# A minibinder against a 4'-phosphopantetheinyl transferase domain

The surface covered by the binder combined a helix, carrying both charged and hydrophobic side chains, with the exposed edge of a neighbouring β-sheet. It belonged to a 4'-phosphopantetheinyl transferase domain-containing protein from Bacillota. The 63-residue binder laid its first helix against the target helix and paired its fourth strand with the sheet edge. All structures and binding outcomes here came from computational prediction, not from measurement.

Target sequence: MVLFFARGQVDSDKFVKFCYENYKDIMSRYGAELPSKVEIVRIDGEKPRFDTDKAYFNLSHSGGVMMCGISHSEIGVDIEKIREIDYKKFDFIDAKDVEDFFEKWTERESYLKFTGEGLSGFRKEIPADAHFEHFPVWDEYHACVCAEEQNVIAYEIDVNAIND

Starting binder sequence: MSASRRLLLAYLDLARELAKEPPDVDEDFDAELPDGTEVEVRRADGRIYIRFENVRLIYFLQR

Every mutation was made in the binder, and each variant was compared with its parent, the best design up to that point.

## L12K

L12, in the binder's first helix, packed against target I26, R29 and I153. L12K sent predicted binding sharply down relative to the parent, and the mutation was dropped. No reliable complex emerged. Lysine probably brought a positive charge into a largely hydrophobic site, beside the already positive R29.

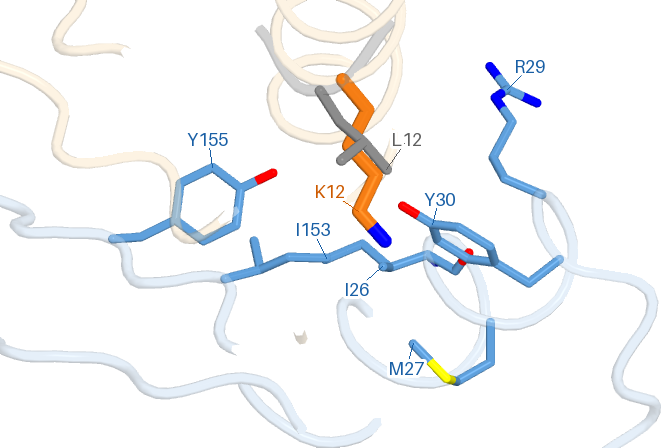
L12K laid onto the parent's pose near target I26, R29 and I153, with the old side chain gray, the new one orange and target residues blue. In every panel, a dashed line is a polar contact in that particular model; the description keeps to bonds found in a majority of the models.

## F60M

Binder F60, in the fourth strand, touched target E133, F135 and V152 and shared a backbone hydrogen bond with V152. Under F60M, predicted binding was essentially unaffected, so the parent stayed. Methionine lost F135 but kept the other contacts, suggesting that an aromatic ring was dispensable here.

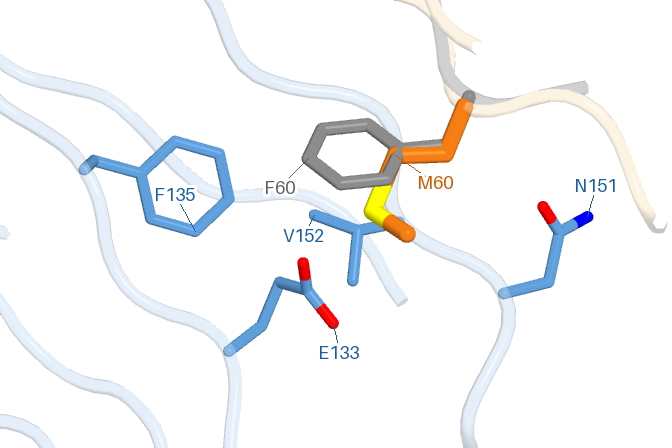
F60M beside target E133, F135 and V152.

## R5Q and N54V

Binder R5, in the first helix, formed salt bridges with target E21 and D25, while loop residue N54 lay against target D158 and hydrogen-bonded to its backbone. Together, R5Q and N54V were predicted to impair binding severely and were discarded. The variant could not be placed with confidence. Losing arginine's charge was a plausible cause, but valine may also have strained the loop.

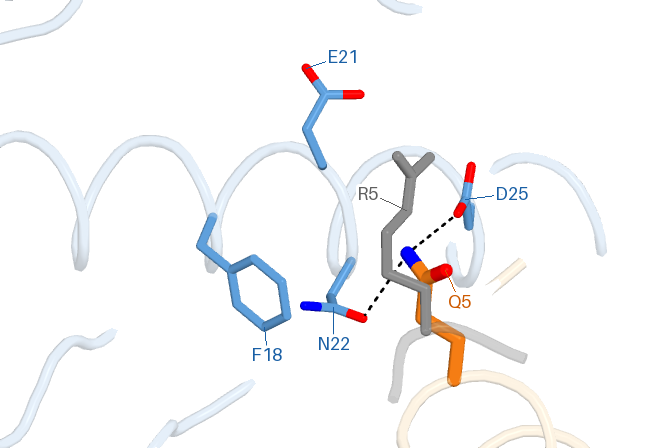
R5Q near target E21, N22 and D25.

## R5V and L9A

R5 paired with the target's acidic E21 and D25, and binder L9, a helical turn away, rested on target D25, I26 and R29. Carrying R5V and L9A, the binder was predicted to bind far worse than the parent, which was retained. No dependable pose was found. The pair removed both a charge and hydrophobic bulk, and either loss could have been responsible.

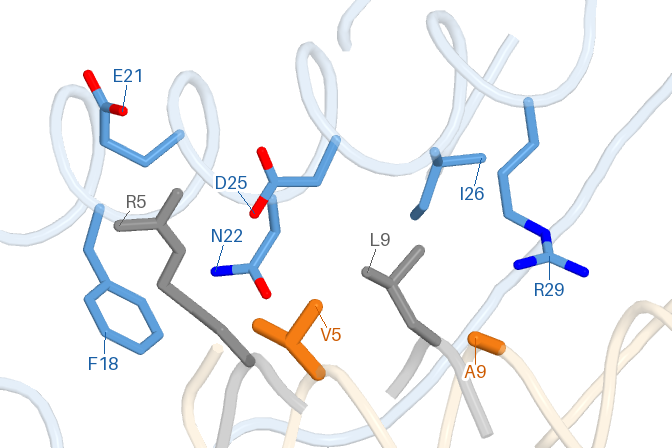
R5V and L9A facing target E21, D25, I26 and R29.

## L12F

Binder L12 occupied the site formed by target I26, R29 and I153. With L12F in place, the binder was predicted to outbind the parent, and it became the new parent. Phenylalanine kept those contacts and also reached target Y30. Taken with the lysine result, this suggested a site that favored nonpolar side chains and had room for a larger one.

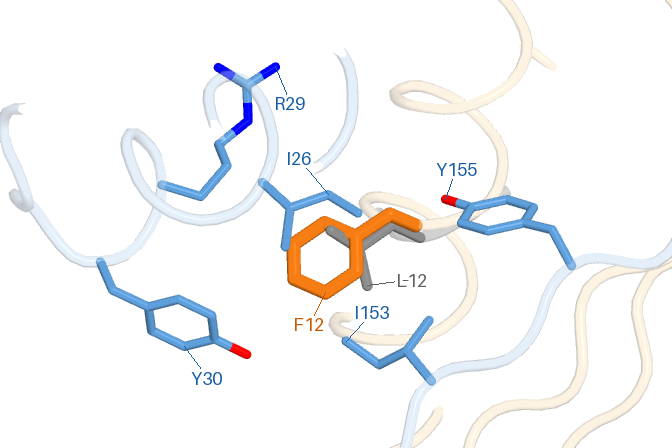
F12 replacing leucine among target I26, R29, Y30 and I153.

## L8I

L8, in the binder's first helix, touched target F18, N22 and Y155, and its backbone hydrogen-bonded to Y155. L8I left predicted binding flat and was not adopted. Isoleucine preserved these interactions, although contacts near the binder's N-terminus rearranged. The site apparently accepted either isomer.

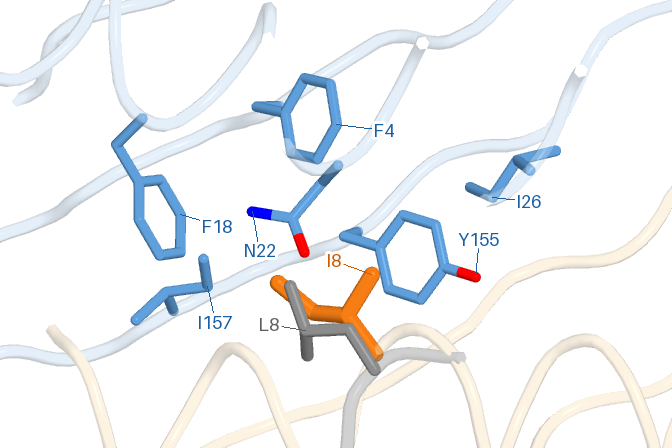
L8I beside target F18, N22 and Y155.

## R51S

Binder R51, in the third strand, had no consistent contact with the target. Under R51S, predicted binding was better, and the mutation was carried forward. Serine made no steady contact either, so the interface offered no explanation for the gain.

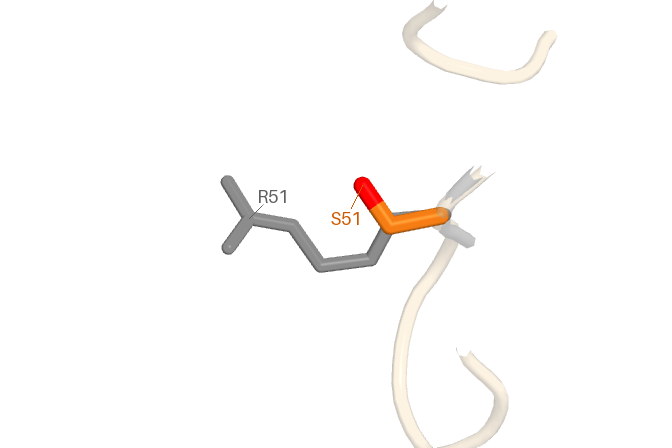
R51S, with no target residue close enough to be drawn.

## I58G

I58, in the binder's fourth strand, shared a backbone hydrogen bond with target A154. I58G was predicted to impair binding greatly and was set aside. It gave no credible complex. Glycine can make the same backbone bond, but its flexibility suits β-strands poorly, so it may have loosened the strand that paired with the target.

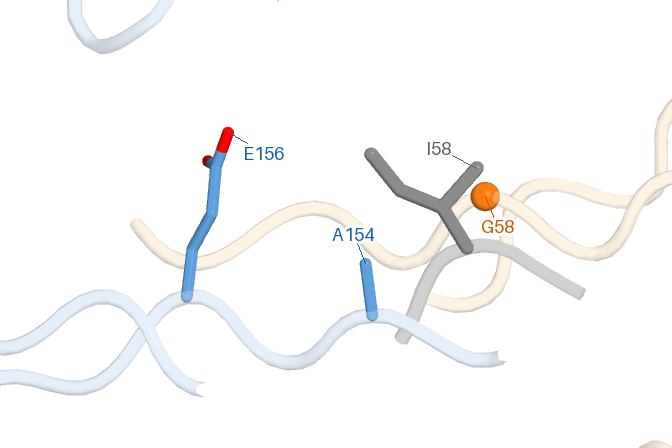
I58G laid onto the parent's pose beside target A154 and E156.

## D26E and N54G

Binder D26, in a loop, made no steady target contact, whereas N54 touched target D158 and bonded to its backbone. Carrying D26E and N54G, the binder was predicted to bind better than the parent and replaced it.

Binder E26 also lacked a steady contact, and G54 kept only the backbone bond. Elsewhere, binder Y11 met target Y155 and binder I58 met target F5, while binder R16 lost its hydrogen bond to target R29 and its packing against Y30. Glycine may have eased the turn into the strand, but neither mutation was tested alone.

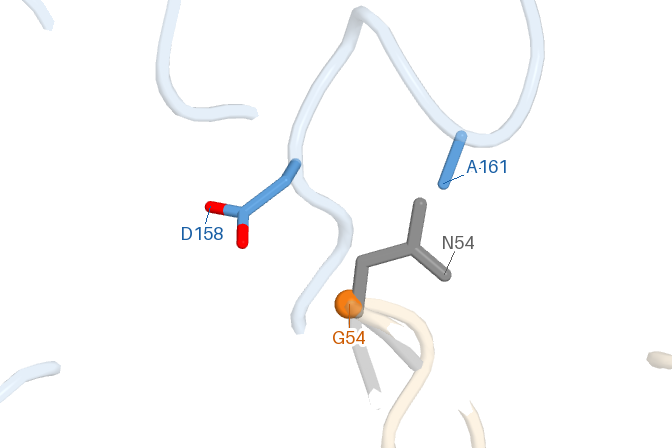
N54G beside target D158 and A161.

## Y59F

In this parent, Y59 of the binder's fourth strand hydrogen-bonded to target E133, lay against F135 and V152, and paired with the A154 backbone. With Y59F in place, the binder appeared in the prediction to match the parent, which stayed. Phenylalanine packed against target I153 instead, and binder F60 reached E133. The hydroxyl seemed unnecessary, perhaps because the strand could settle in more than one arrangement.

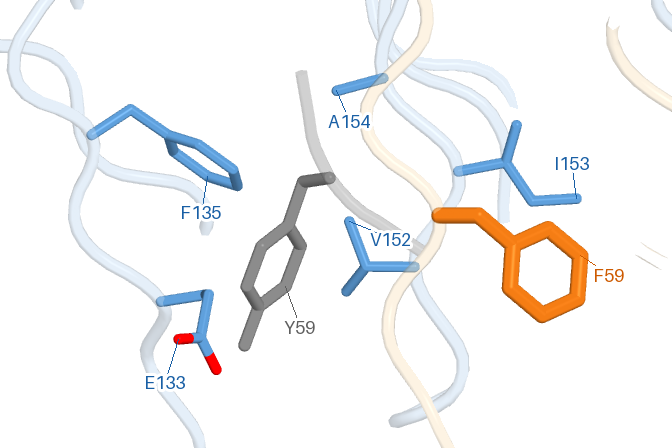
Y59F near target E133, F135, V152 and I153.

## D13Q

D13, in the binder's first helix, formed a salt bridge with target R29. D13Q drove predicted binding far below the parent's and was rejected. No trustworthy pose remained. Glutamine can form hydrogen bonds but is neutral, so the negative charge opposite R29 was probably what mattered.

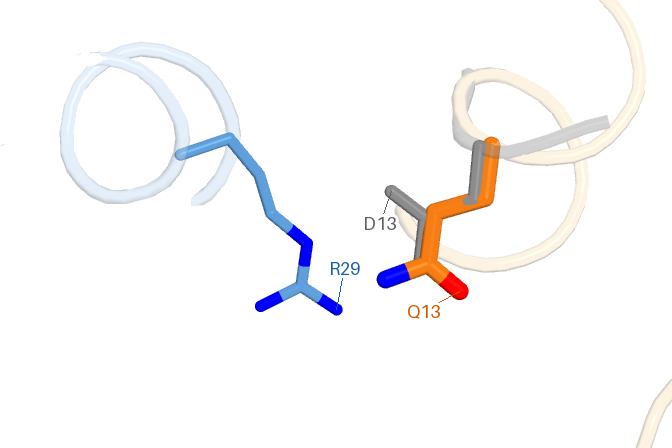
D13Q laid onto the parent's pose opposite target R29.

## V55A and L61Y

In the binder's fourth strand, V55 only grazed target E156, I157 and A161, while L61 shared a backbone hydrogen bond with target V152. Under V55A and L61Y, predicted binding was worse, and neither was kept. A55 brushed target E156 and I162, and Y61 had no steady contact. Alanine's weaker preference for strands or tyrosine's bulk might have disturbed the pairing, but their effects could not be separated.

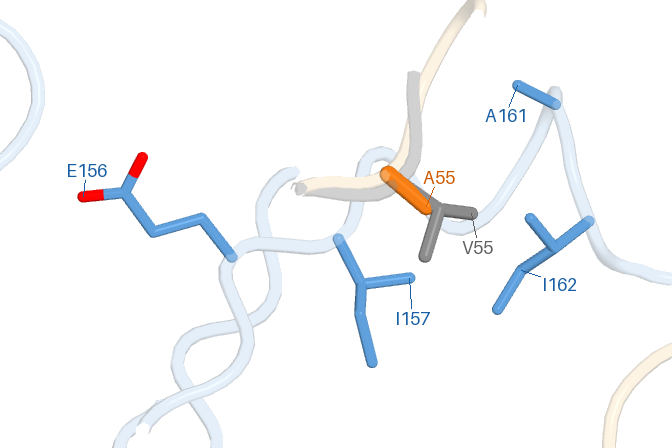
V55A near target E156, I157, A161 and I162.

## L9N

Binder L9 lay against D25, I26 and R29 on the target helix. L9N was predicted to impair binding heavily, so the parent stood. The binder shifted its pose, and asparagine found no lasting partner. A short polar side chain presumably could not replace leucine's hydrophobic packing, a reading that also fitted the earlier variant containing L9A.

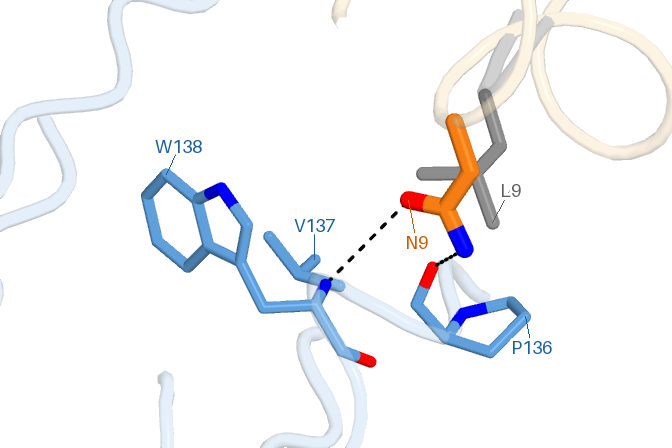
L9N with the old binder laid onto the new pose, near target P136, V137 and W138.

## Y59D

Binder Y59 contacted target E133, F135, V152 and the backbone of A154. Carrying Y59D, the binder was predicted to bind much worse than the parent, and the mutation was abandoned. The complex could not be modelled confidently. Unlike phenylalanine, aspartate removed the ring and added a negative charge near E133, and it is also a poor strand former. Any of these could have contributed.

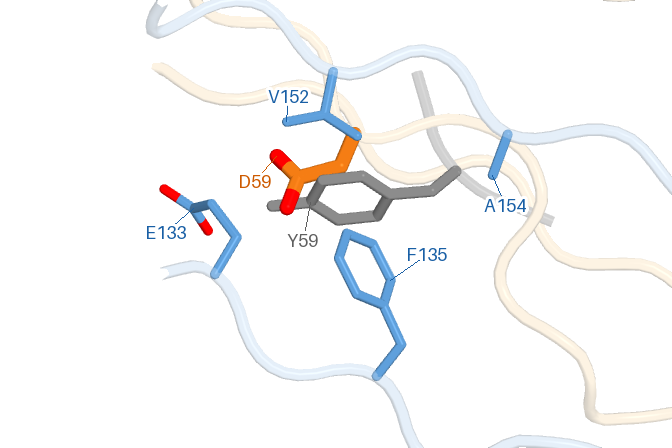
Y59D near target E133, F135, V152 and A154.

## R56N

R56, in the binder's fourth strand, engaged target E156 through packing, a salt bridge and a backbone hydrogen bond. With R56N in place, the binder was predicted to underperform the parent badly and was not kept. No convincing pose was obtained. Short, neutral asparagine could not supply the salt bridge, which probably reinforced the strand pairing.

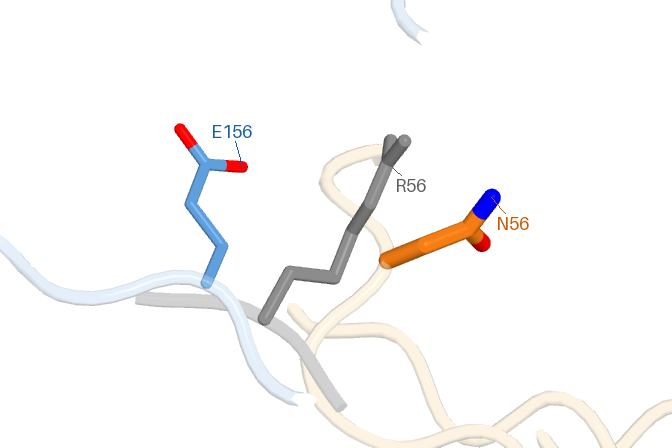
R56N opposite target E156.

## R5Y

Binder R5 bridged target E21 and D25, despite the nearby positive charge of target K24. R5Y brought predicted binding steeply down, leaving the parent in place. Its placement on the target was unreliable. This single mutation isolated position 5, and since glutamine and valine were also uncharged, all these results pointed to a need for positive charge.

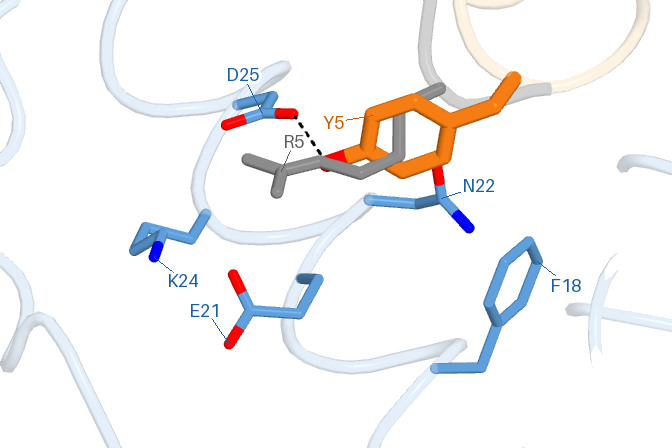
R5Y facing target E21, K24 and D25.

## L61T

Binder L61, at the end of the fourth strand, hydrogen-bonded to the backbone of target V152. Under L61T, predicted binding was about the same, and the parent was retained. Threonine had no steady contact, while binder R47 gained a salt bridge with target E133 and binder R16 regained its hydrogen bond to target R29. The bond at position 61 appeared expendable, or was offset by these contacts.

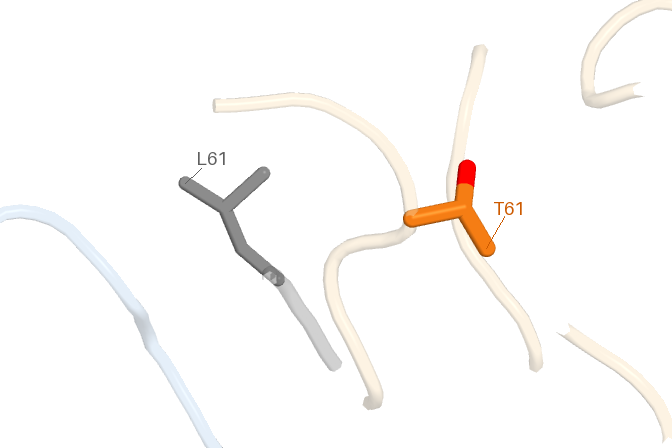
L61T with the old binder laid onto the new pose and no target residue close enough to be drawn.

## I58V

Binder I58 now packed against target F5, A154 and E156 and bonded to the A154 backbone. I58V was predicted to make little difference to binding and was not taken forward. Valine lost F5 but kept the rest. In contrast to glycine, it shares isoleucine's β-branching, which probably preserved the strand's shape.

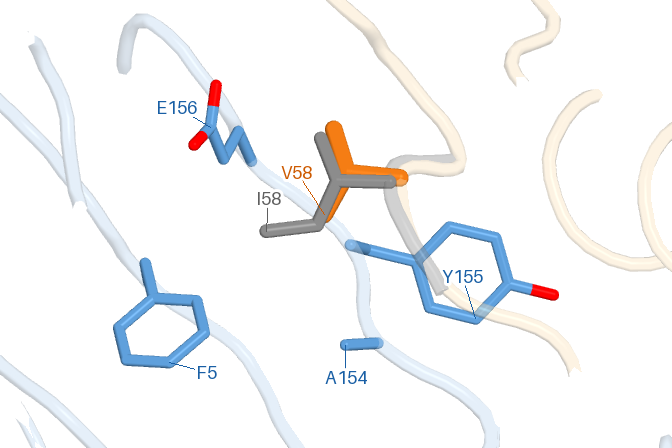
I58V beside target F5, A154 and E156.

## The final design

The best design carried L12F, D26E, R51S and N54G. It had a confidently modelled interface and was predicted to bind far better than the starting design.

Final binder sequence: MSASRRLLLAYFDLARELAKEPPDVEEDFDAELPDGTEVEVRRADGRIYISFEGVRLIYFLQR

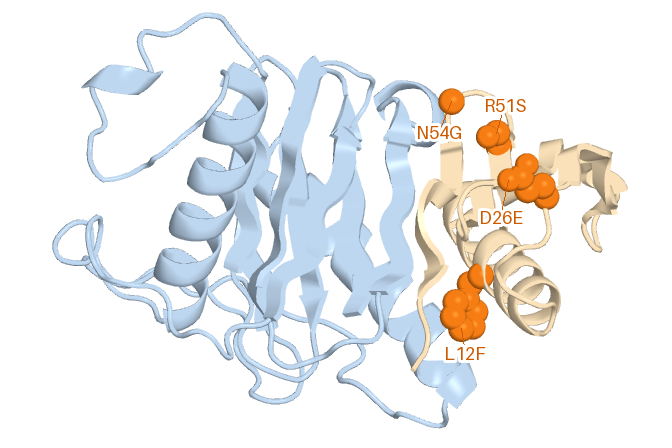
The whole final complex, with the target pale blue, the binder pale orange and side chains that differ from the start as orange spheres.

## What this target wants from a binder

Along the binder's first helix, the predictions favored a nonpolar face flanked by complementary charges. Position 8 accepted leucine or isoleucine against target F18 and Y155, position 9 favored leucine against I26, and position 12 preferred phenylalanine, which reached Y30. Arginine at position 5 suited target E21 and D25, and aspartate at position 13 suited R29.

Along the sheet edge, they favored backbone pairing supported by arginine at binder position 56 opposite target E156, a β-branched residue at 58 and an aromatic ring at 59. Positions 60 and 61 tolerated methionine and threonine, respectively. Serine at 51 and the pairing of E26 with G54 were also favored, for uncertain reasons.

The changes to avoid, according to the predictions, were removing the charge at binder positions 5, 13 or 56, putting polar or charged side chains at 9 or 12, and placing glycine at 58 or aspartate at 59.